The surface we are looking at belongs to the ParE toxin of the parDE type II toxin-antitoxin system from Algoriphagus. The antibody Fv covered a mostly helical face, with a short strand along one edge, where hydrophobic and aromatic side chains lay among acidic ones.

The target sequence: MEFVWTYNASEEYIQILEYLEKKWSLRVANKFVQDVDEKLELLLTNYYTFQKVEEKKVQKFLINKHITLFYLVEGKKIVLLHFWNNSQDPNKLSL

The starting Fv: VH: QVQLQQSGAELVKPGASVKLSCKASGYDQPMVTINWVRQRPEQGLEWIGWIRLMDGATQYNEKFKGKATLTTDTSSSTAYMQLSRLTSEDSAVYFCARRDHPLGKEYWGQGTLVTVSA VL: DIVMTQSPATLSVTPGDRVSLSCRASQSIDGNLHWYQQKSHESPRLLIKYAKLLASGIPSRFSGSGSGSDFTLSINSVEPEDVGVYYCQNYNYRVQTFGAGTKLELK

Predicted starting complex, target first:
């Protein structure tokens, strides 16, 4: 089981990190890196433990109170679609 | 499978420059960052810097600014490190390494030996 | 400018021993500490990430603990194949710093 980063998710991840570092601090930005890693470990653990997977359906997972991850499962791949800022207009989300 | 292929050993004279390469092969993603690490004989690991293949963004250890220059060729998934104004203190094995976020799986090249000798 | 200090510099052990390797950061790095093993003539291998998480394919005899500025790598029962140098690393998305290493050798 592996994670696949789409171009959009990669760009959004970088933009969030740069924003957090500029507006707050390197420590805040690095906490986000840690939050993402921990949450993705949970997704992987849940897959191996329970194997309850909805194929090819867009799903969401709260990274922290500000950021939601949108993803789907396709075979042995967890495809990361978006890192979404929860304060944004939901009508701008393209899935 | 992900694999990092580094260029071959270099024997150069003091004052010269050398350009080392690190080619990523296998399944690749837009989010790839290549780190460069130096290990002098009988010494520990020293982080030199990283370059992100997607956009060419870099970060350097202050110790290596002016010594190392990192570049990339996105079309071939290759990162380069140029070492300038070489002295005997630059004789070392140079590793490239990749860690896939978020799982932190790491892939290391085999290392490139650079020997600076008059 | 974060300095990573490892101790001891060399640790001589007998197979079966329980050992602990120390790593201290000059200031708090929260949990952003990783452990590497380097065997003779090999590239480094990631052992522990984020102070406590076992990396893929690493035997369960390895474990990590600590947070803030004090960290420990433990080997529950040393095997002959564990000979090598162990490095701690402060890692954030901008910069990295390695410790000087602890050499693990057999008596």
């Amino acid at each position: 089981m592996e994670f696949v980063w789409t171009y959009n998710a990669s760009e959004e991840y970088i933009q969030i990190l740069e924003y957090l570092e500029k507006k707050w601090s390197l420590r805040v930005a690095n906490k986000f890196v840690q939050d993402v890693d921990e949450k993705l470990e949970l997704l992987l653990t849940n897959y191996y433990t329970f194997q309850k997977v909805e194929e090819k359906k867009v799903q969401k997972f709260l990274i922290n109170k500000h950021i939601t991850l949108f993803y789907l499962v396709e075979g042995k791949k967890i495809v990361l679609l978006h890192f979404w800022n929860n304060s944004q207009d939901p009508n701008k989300l393209s899935l | 499978q992900v694999q990092l292929q580094q260029s071959g050993a270099e024997l150069v004279k003091p004052g010269a420059s050398v350009k080392l390469s690190c080619k990523a092969s296998g399944y690749d993603q837009p989010m790839v960052t290549i780190n460069w690490v130096r290990q002098r004989p009988e010494q520990g690991l020293e982080w030199i810097g990283w370059i992100r293949l997607m956009d060419g963004a870099t970060q350097y250890n202050e110790k290596f600014k002016g010594k190392a220059t990192l570049t990339t060729d996105t079309s071939s998934s290759t990162a380069y490190m140029q070492l300038s104004r070489l002295t005997s203190e630059d004789s070392a094995v140079y590793f490239c390494a990749r860690r896939d976020h978020p799982l932190g799986k790491e892939y290391w090249g085999q290392g490139t030996l650079v020997t600076v000798s008059a | 400018d974060i300095v990573m200090t490892q101790s001891p510099a060399t640790l001589s052990v007998t197979p079966g021993d329980r050992v602990s390797l120390s790593c201290r950061a000059s200031q708090s790095i929260d949990g952003n500490l990783h452990w590497y093993q380097q065997k003779s003539h090999e590239s480094p291998r990631l052992l522990i990430k984020y102070a406590k998480l076992l990396a893929s394919g690493i035997p369960s005899r390895f474990s990590g603990s600590g947070s803030g500025s004090d960290f420990t790598l433990s080997i529950n029962s040393v095997e002959p194949e564990d000979v090598g140098v162990y490095y701690c690393q402060n890692y954030n998305y901008r910069v990295q710093t390695f410790g000087a290493g602890t050499k693990l050798e057999l008596k």

All the structures and binding effects here were predicted by a model, and none was measured. Numbering runs sequentially along each chain rather than by an antibody scheme. At each step, a script made swaps in the best design so far, which I will call the parent.

Under the first step, heavy-chain Q29F with light-chain Y93Q, the interface was predicted to become far weaker. In CDR-H1, Q29 had hydrogen-bonded to the backbone of target F3 and W5. In CDR-L3, Y93 had lain against target L17, L26 and A29 and hydrogen-bonded to E21. The variant could not be placed reliably, so its contacts offered no explanation.

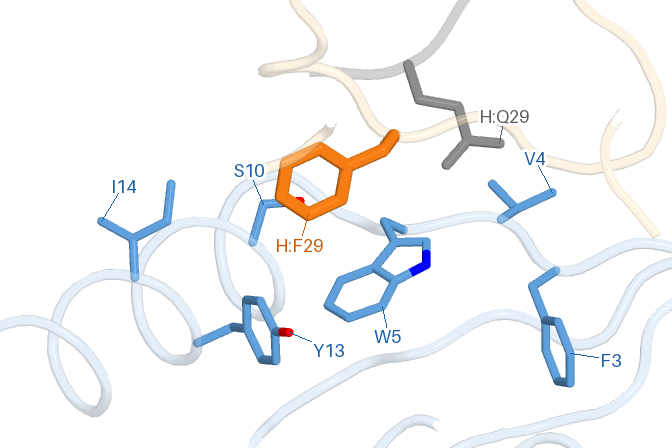
Heavy-chain Q29F near target F3 and W5, with the old side chain gray, the new one orange and target residues blue. The close-ups each come from a single predicted structure, whose polar contacts are dashed; the text goes by what most predictions agree on, which may be fewer bonds.

With heavy-chain P102W and light-chain Y93R, predicted engagement fell far below the parent's. Tryptophan in CDR-H3 reached target F3 but gave up the proline's contacts with V36 and D37. Arginine formed a salt bridge with target E21 but left A29 and lost the backbone hydrogen bond to N30. The new charge pair apparently could not cover these losses.

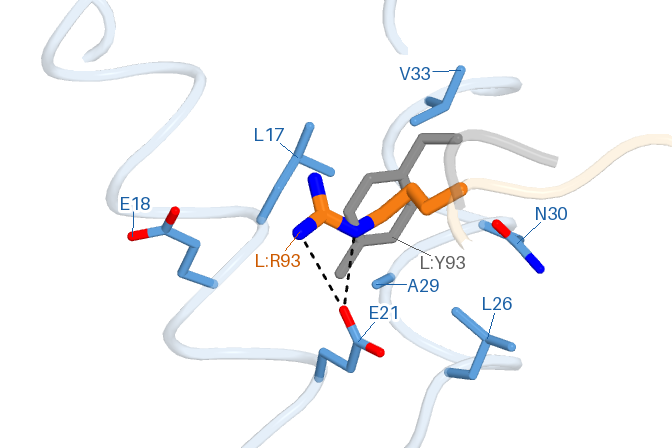
Light-chain Y93R among target L17, E21, L26 and N30.

The model said heavy-chain Y27W/light-chain Y91F left the interface about as strong as before. Neither tyrosine had steadily touched the target. The tryptophan stayed clear too, and the phenylalanine only grazed target N30, so there was probably little to gain or lose. The parent was kept.

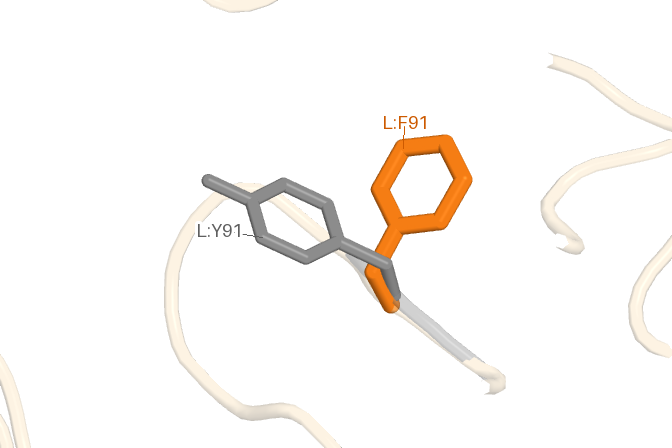
Light-chain Y91F, with no target residue close enough to be drawn.

Under heavy-chain P102I/light-chain R94L, the interface was expected to weaken. Like tryptophan, isoleucine traded target V36 and D37 for F3, which suggested that the compact proline ring suited this spot. Leucine in CDR-L3 still met target L26 but could not replace the arginine's salt bridge with E21.

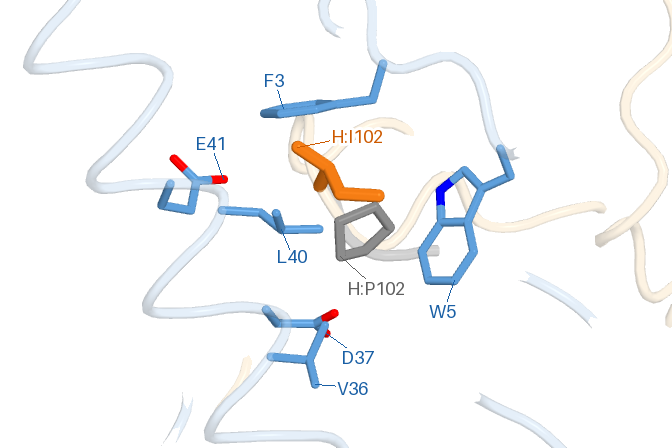
Heavy-chain P102I beside target F3, W5, V36, D37 and L40.

Light-chain N32S/V95P sharply reduced predicted engagement, and the model found no convincing arrangement for the complex. N32, in CDR-L1, had only brushed target N30 and Q34, and V95 had made no lasting contact. Those contacts did not explain the loss, though proline might have distorted CDR-L3.

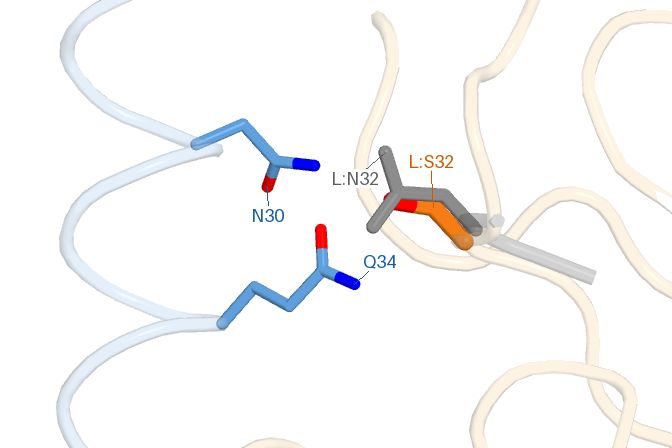
Light-chain N32S near target N30 and Q34, with the variant laid onto the earlier design's pose.

According to the model, heavy-chain L103M/light-chain N92R weakened the interface. Leucine had rested on target E41, and methionine added F3, D37 and L40, with a backbone hydrogen bond to D37. Arginine simply kept the asparagine's contact with target N30. Elsewhere, heavy-chain Q29 lost its bond to target W5, and light-chain Y93 its packing on E21, perhaps outweighing the local gains.

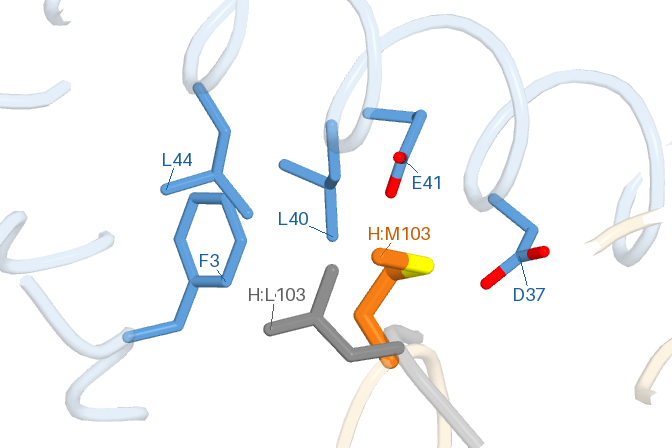
Heavy-chain L103M near target F3, D37, L40 and E41.

Under light-chain Y93S/R94V, the predicted interface became much weaker, with no trustworthy placement on the target. These neighbors had together covered target L26 and made polar bonds to E21. Serine and valine are much shorter, and shrinking both at once plausibly cost CDR-L3 its hold.

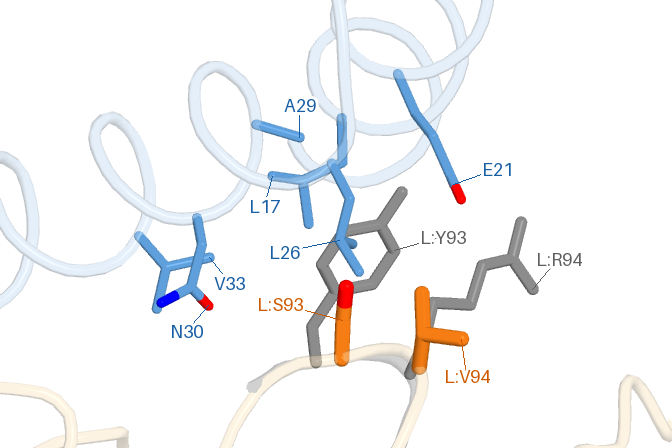
Light-chain Y93S/R94V near target E21, L26 and A29, with the variant laid onto the earlier design's pose.

Light-chain K49G/Y50F also put computed engagement far below the parent's. The framework lysine had just skimmed target E41, and glycine made no steady contact. In CDR-L2, phenylalanine kept the tyrosine's packing on target Q34 and D37 but lacked the hydroxyl that had bonded to D37. Losing both polar groups beside acidic residues may have been the cost.

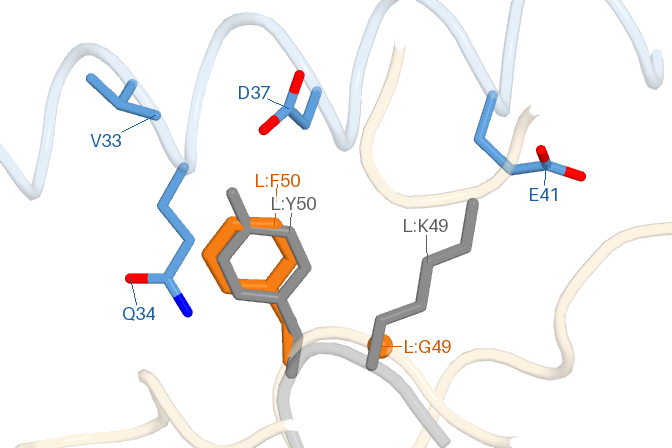
Light-chain K49G/Y50F facing target Q34, D37 and E41.

The model said light-chain Y50K/Y93R greatly weakened the interface. Lysine formed a salt bridge with target D37, while arginine formed one with E21 and hydrogen-bonded to N30. But the packing of both tyrosines vanished, and heavy-chain P102 came away from target W5. Matching charges seemed a poor substitute for covering the surface.

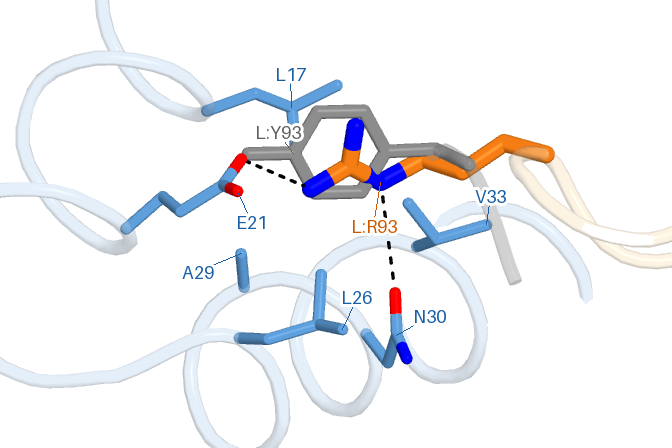
Light-chain Y93R near target L17, E21, L26 and N30.

Under heavy-chain H101M/light-chain L53R, the interface was predicted to become stronger. Histidine in CDR-H3 had offered a backbone hydrogen bond to target W5, whereas flexible, nonpolar methionine settled against W5, Y13 and V36. In CDR-L2, leucine had made no steady contact, but arginine formed salt bridges with target D37 and E41. Light-chain K49 also paired with target D37, while light-chain Y50 lost its bond there. Either swap could have supplied the gain, and both passed into the new parent.

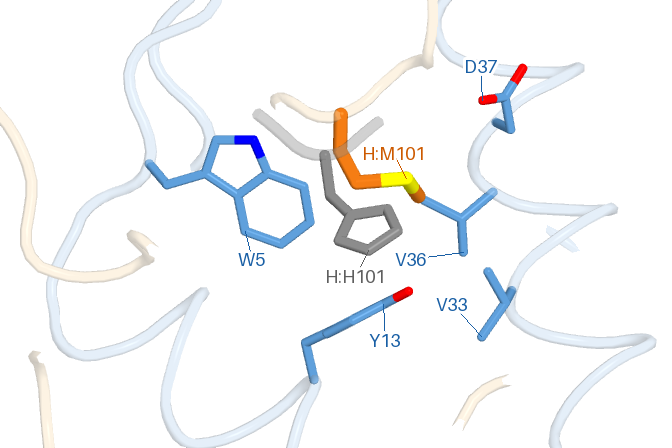
Heavy-chain H101M among target W5, Y13 and V36.

With heavy-chain Q29F/light-chain Y93V, predicted engagement was comparable to the parent's. Phenylalanine exchanged the backbone bond to target W5 for packing on F3 and V4. Valine lost target L17 and E21 but kept L26, A29 and the backbone bond to N30. So neither the glutamine nor the ring appeared indispensable in this setting, although the parent stayed.

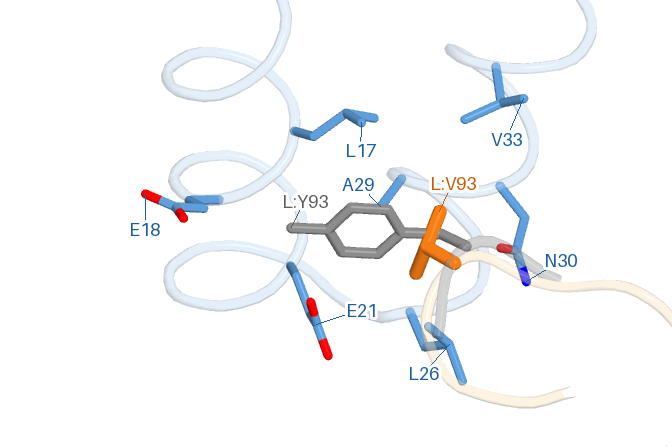
Light-chain Y93V near target L17, L26, A29 and N30.

In the model, heavy-chain M31H/light-chain Y93K weakened the interface. Methionine in CDR-H1 had spanned target W5, S10, Y13 and I14, and the more polar histidine lost Y13 and I14. Lysine gained a salt bridge with target E21 but gave up L17, A29 and the bond to N30. The loss of hydrophobic packing was a likely cause.

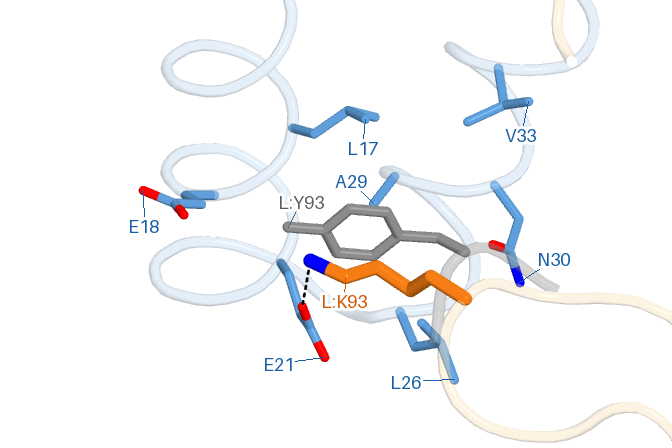
Light-chain Y93K beside target L17, E21, L26 and A29.

Under heavy-chain Y27D/light-chain R94Y, the interface was expected to strengthen. Heavy-chain position 27 had no steady target contact before or after. The new tyrosine replaced the salt bridge to target E21 with a hydrogen bond and extended the packing from E21 and L26 to A29 and N30, although light-chain D30 lost its salt bridge to target R27. A ring with a polar tip seemed to suit this mixed patch, but an indirect effect of the aspartate remained possible. Both swaps were carried forward.

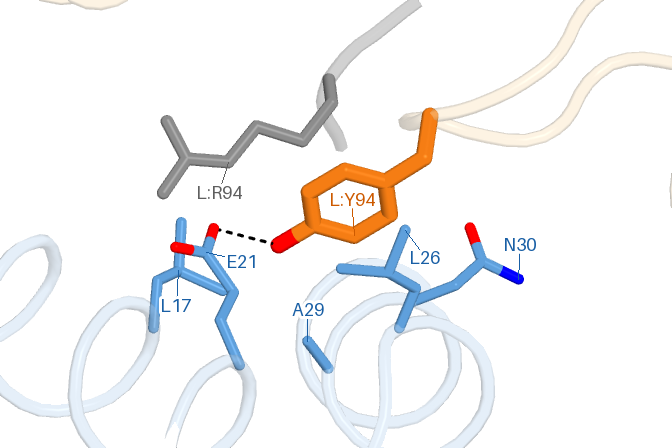
Light-chain R94Y against target E21, L26, A29 and N30.

Light-chain R53N/Y94Q reduced predicted engagement relative to this parent. R53 by now only grazed target D37 and E41, and asparagine made no steady contact. Glutamine preserved the hydrogen bond to target E21 but packed only on L26, hinting that the bond alone was not enough.

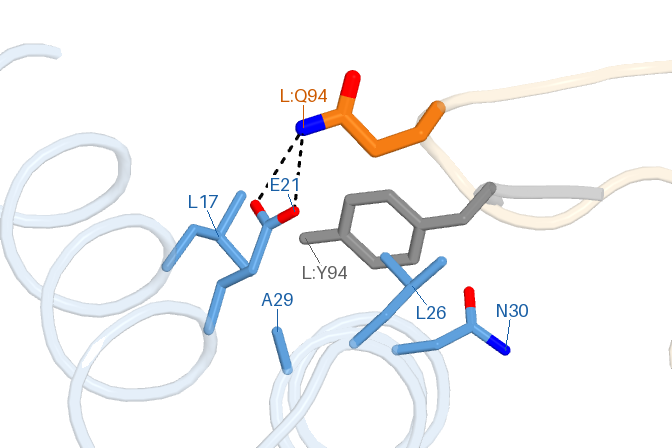
Light-chain Y94Q near target E21, L26, A29 and N30.

The model said heavy-chain Q29N/light-chain Y94L weakened the interface. The shorter asparagine lost the bond to the backbone of target F3 and hardly reached W5. Leucine packed on target E21 and L26, but missed A29 and N30 and had no hydroxyl for E21. Heavy-chain contacts with target F3, I14 and D37 also slipped, so the cost may have been spread out.

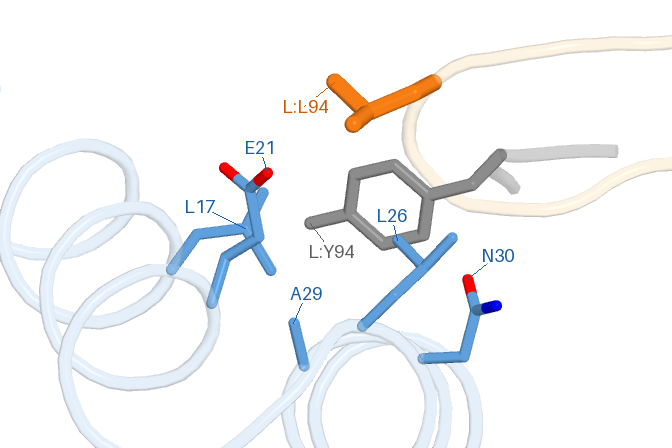
Light-chain Y94L beside target E21, L26 and A29.

Under heavy-chain L103T/light-chain Y94K, the computed interface became weaker. Threonine kept the backbone hydrogen bond to target D37 that leucine made in this parent, but lost its packing on F3, D37 and E41. Lysine restored a salt bridge to target E21 while leaving A29 and N30. Again, polar bonds seemed unable to make up for lost coverage.

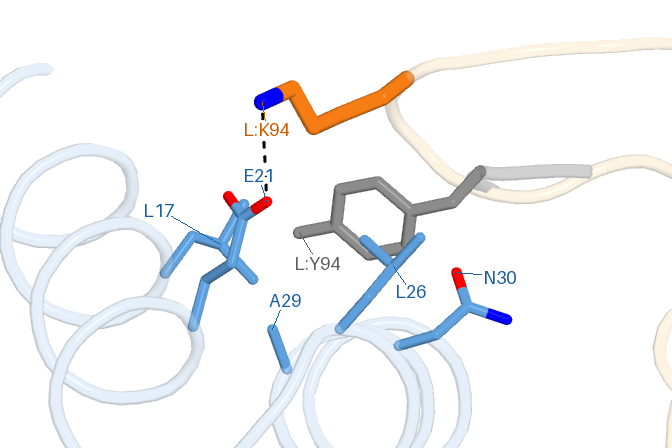
Light-chain Y94K near target E21, L26 and N30.

With heavy-chain M101W/light-chain Y93W, predicted engagement dropped below the parent's. Both backbone hydrogen bonds survived, but the heavy-chain side chain moved from target Y13 to V33, and the light-chain one from V33 to Y13. Heavy-chain P102 lost target F3, and light-chain Y94 lost target N30. The bulky rings may have crowded their neighbors.

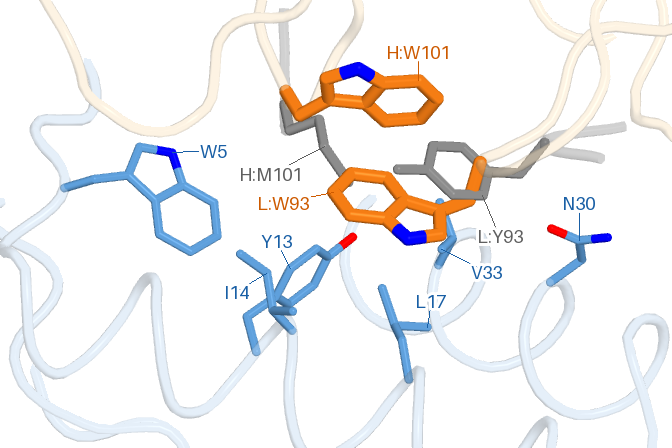
Heavy-chain M101W and light-chain Y93W around target W5, Y13, L17 and V33.

That left the design with heavy-chain Y27D/H101M and light-chain L53R/R94Y as the best overall. It was predicted to bind far better than the start, with a confidently modelled interface.

Its sequence: VH: QVQLQQSGAELVKPGASVKLSCKASGDDQPMVTINWVRQRPEQGLEWIGWIRLMDGATQYNEKFKGKATLTTDTSSSTAYMQLSRLTSEDSAVYFCARRDMPLGKEYWGQGTLVTVSA VL: DIVMTQSPATLSVTPGDRVSLSCRASQSIDGNLHWYQQKSHESPRLLIKYAKRLASGIPSRFSGSGSGSDFTLSINSVEPEDVGVYYCQNYNYYVQTFGAGTKLELK

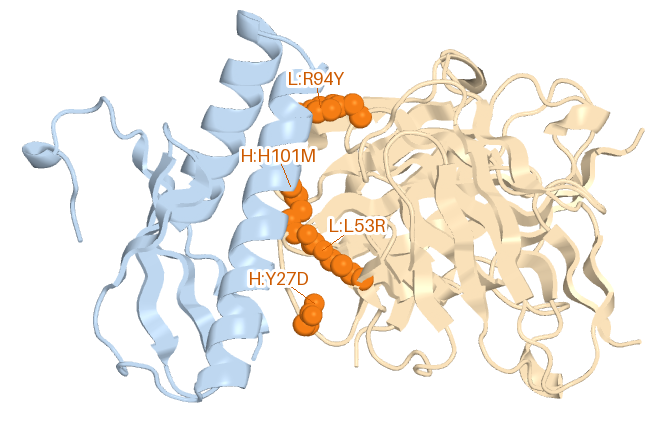
The whole final complex, with the target pale blue, the binder pale orange and side chains that differ from the start as orange spheres.

So what did this target want? Since the swaps came in pairs, each preference is an inference. On the heavy chain, the predictions favored methionine at 31 and 101 for the hydrophobic patch around target W5, Y13 and I14, proline at 102 against F3, W5 and L40, and leucine at 103 beside D37 and E41. Heavy-chain M54 covered target Y7 through I14 but was never varied, while position 29 could offer either a glutamine's hydrogen bond or a phenylalanine's packing.

On the light chain, they favored tyrosine at 94, bonding to target E21 while covering L26, A29 and N30. Position 93 did best with tyrosine or valine, keeping its backbone bond to target N30. Near target D37 and E41, the preference was for tyrosine at 50 and, more tentatively, arginine at 53, whose salt bridges did not persist.

The predictions argued against tryptophan at heavy-chain 101 and 102 or light-chain 93, against shrinking light-chain 93 and 94 together, and against proline at light-chain 95. Above all, they disfavored giving up a well-packed side chain for a salt bridge, however inviting the target's acidic residues looked.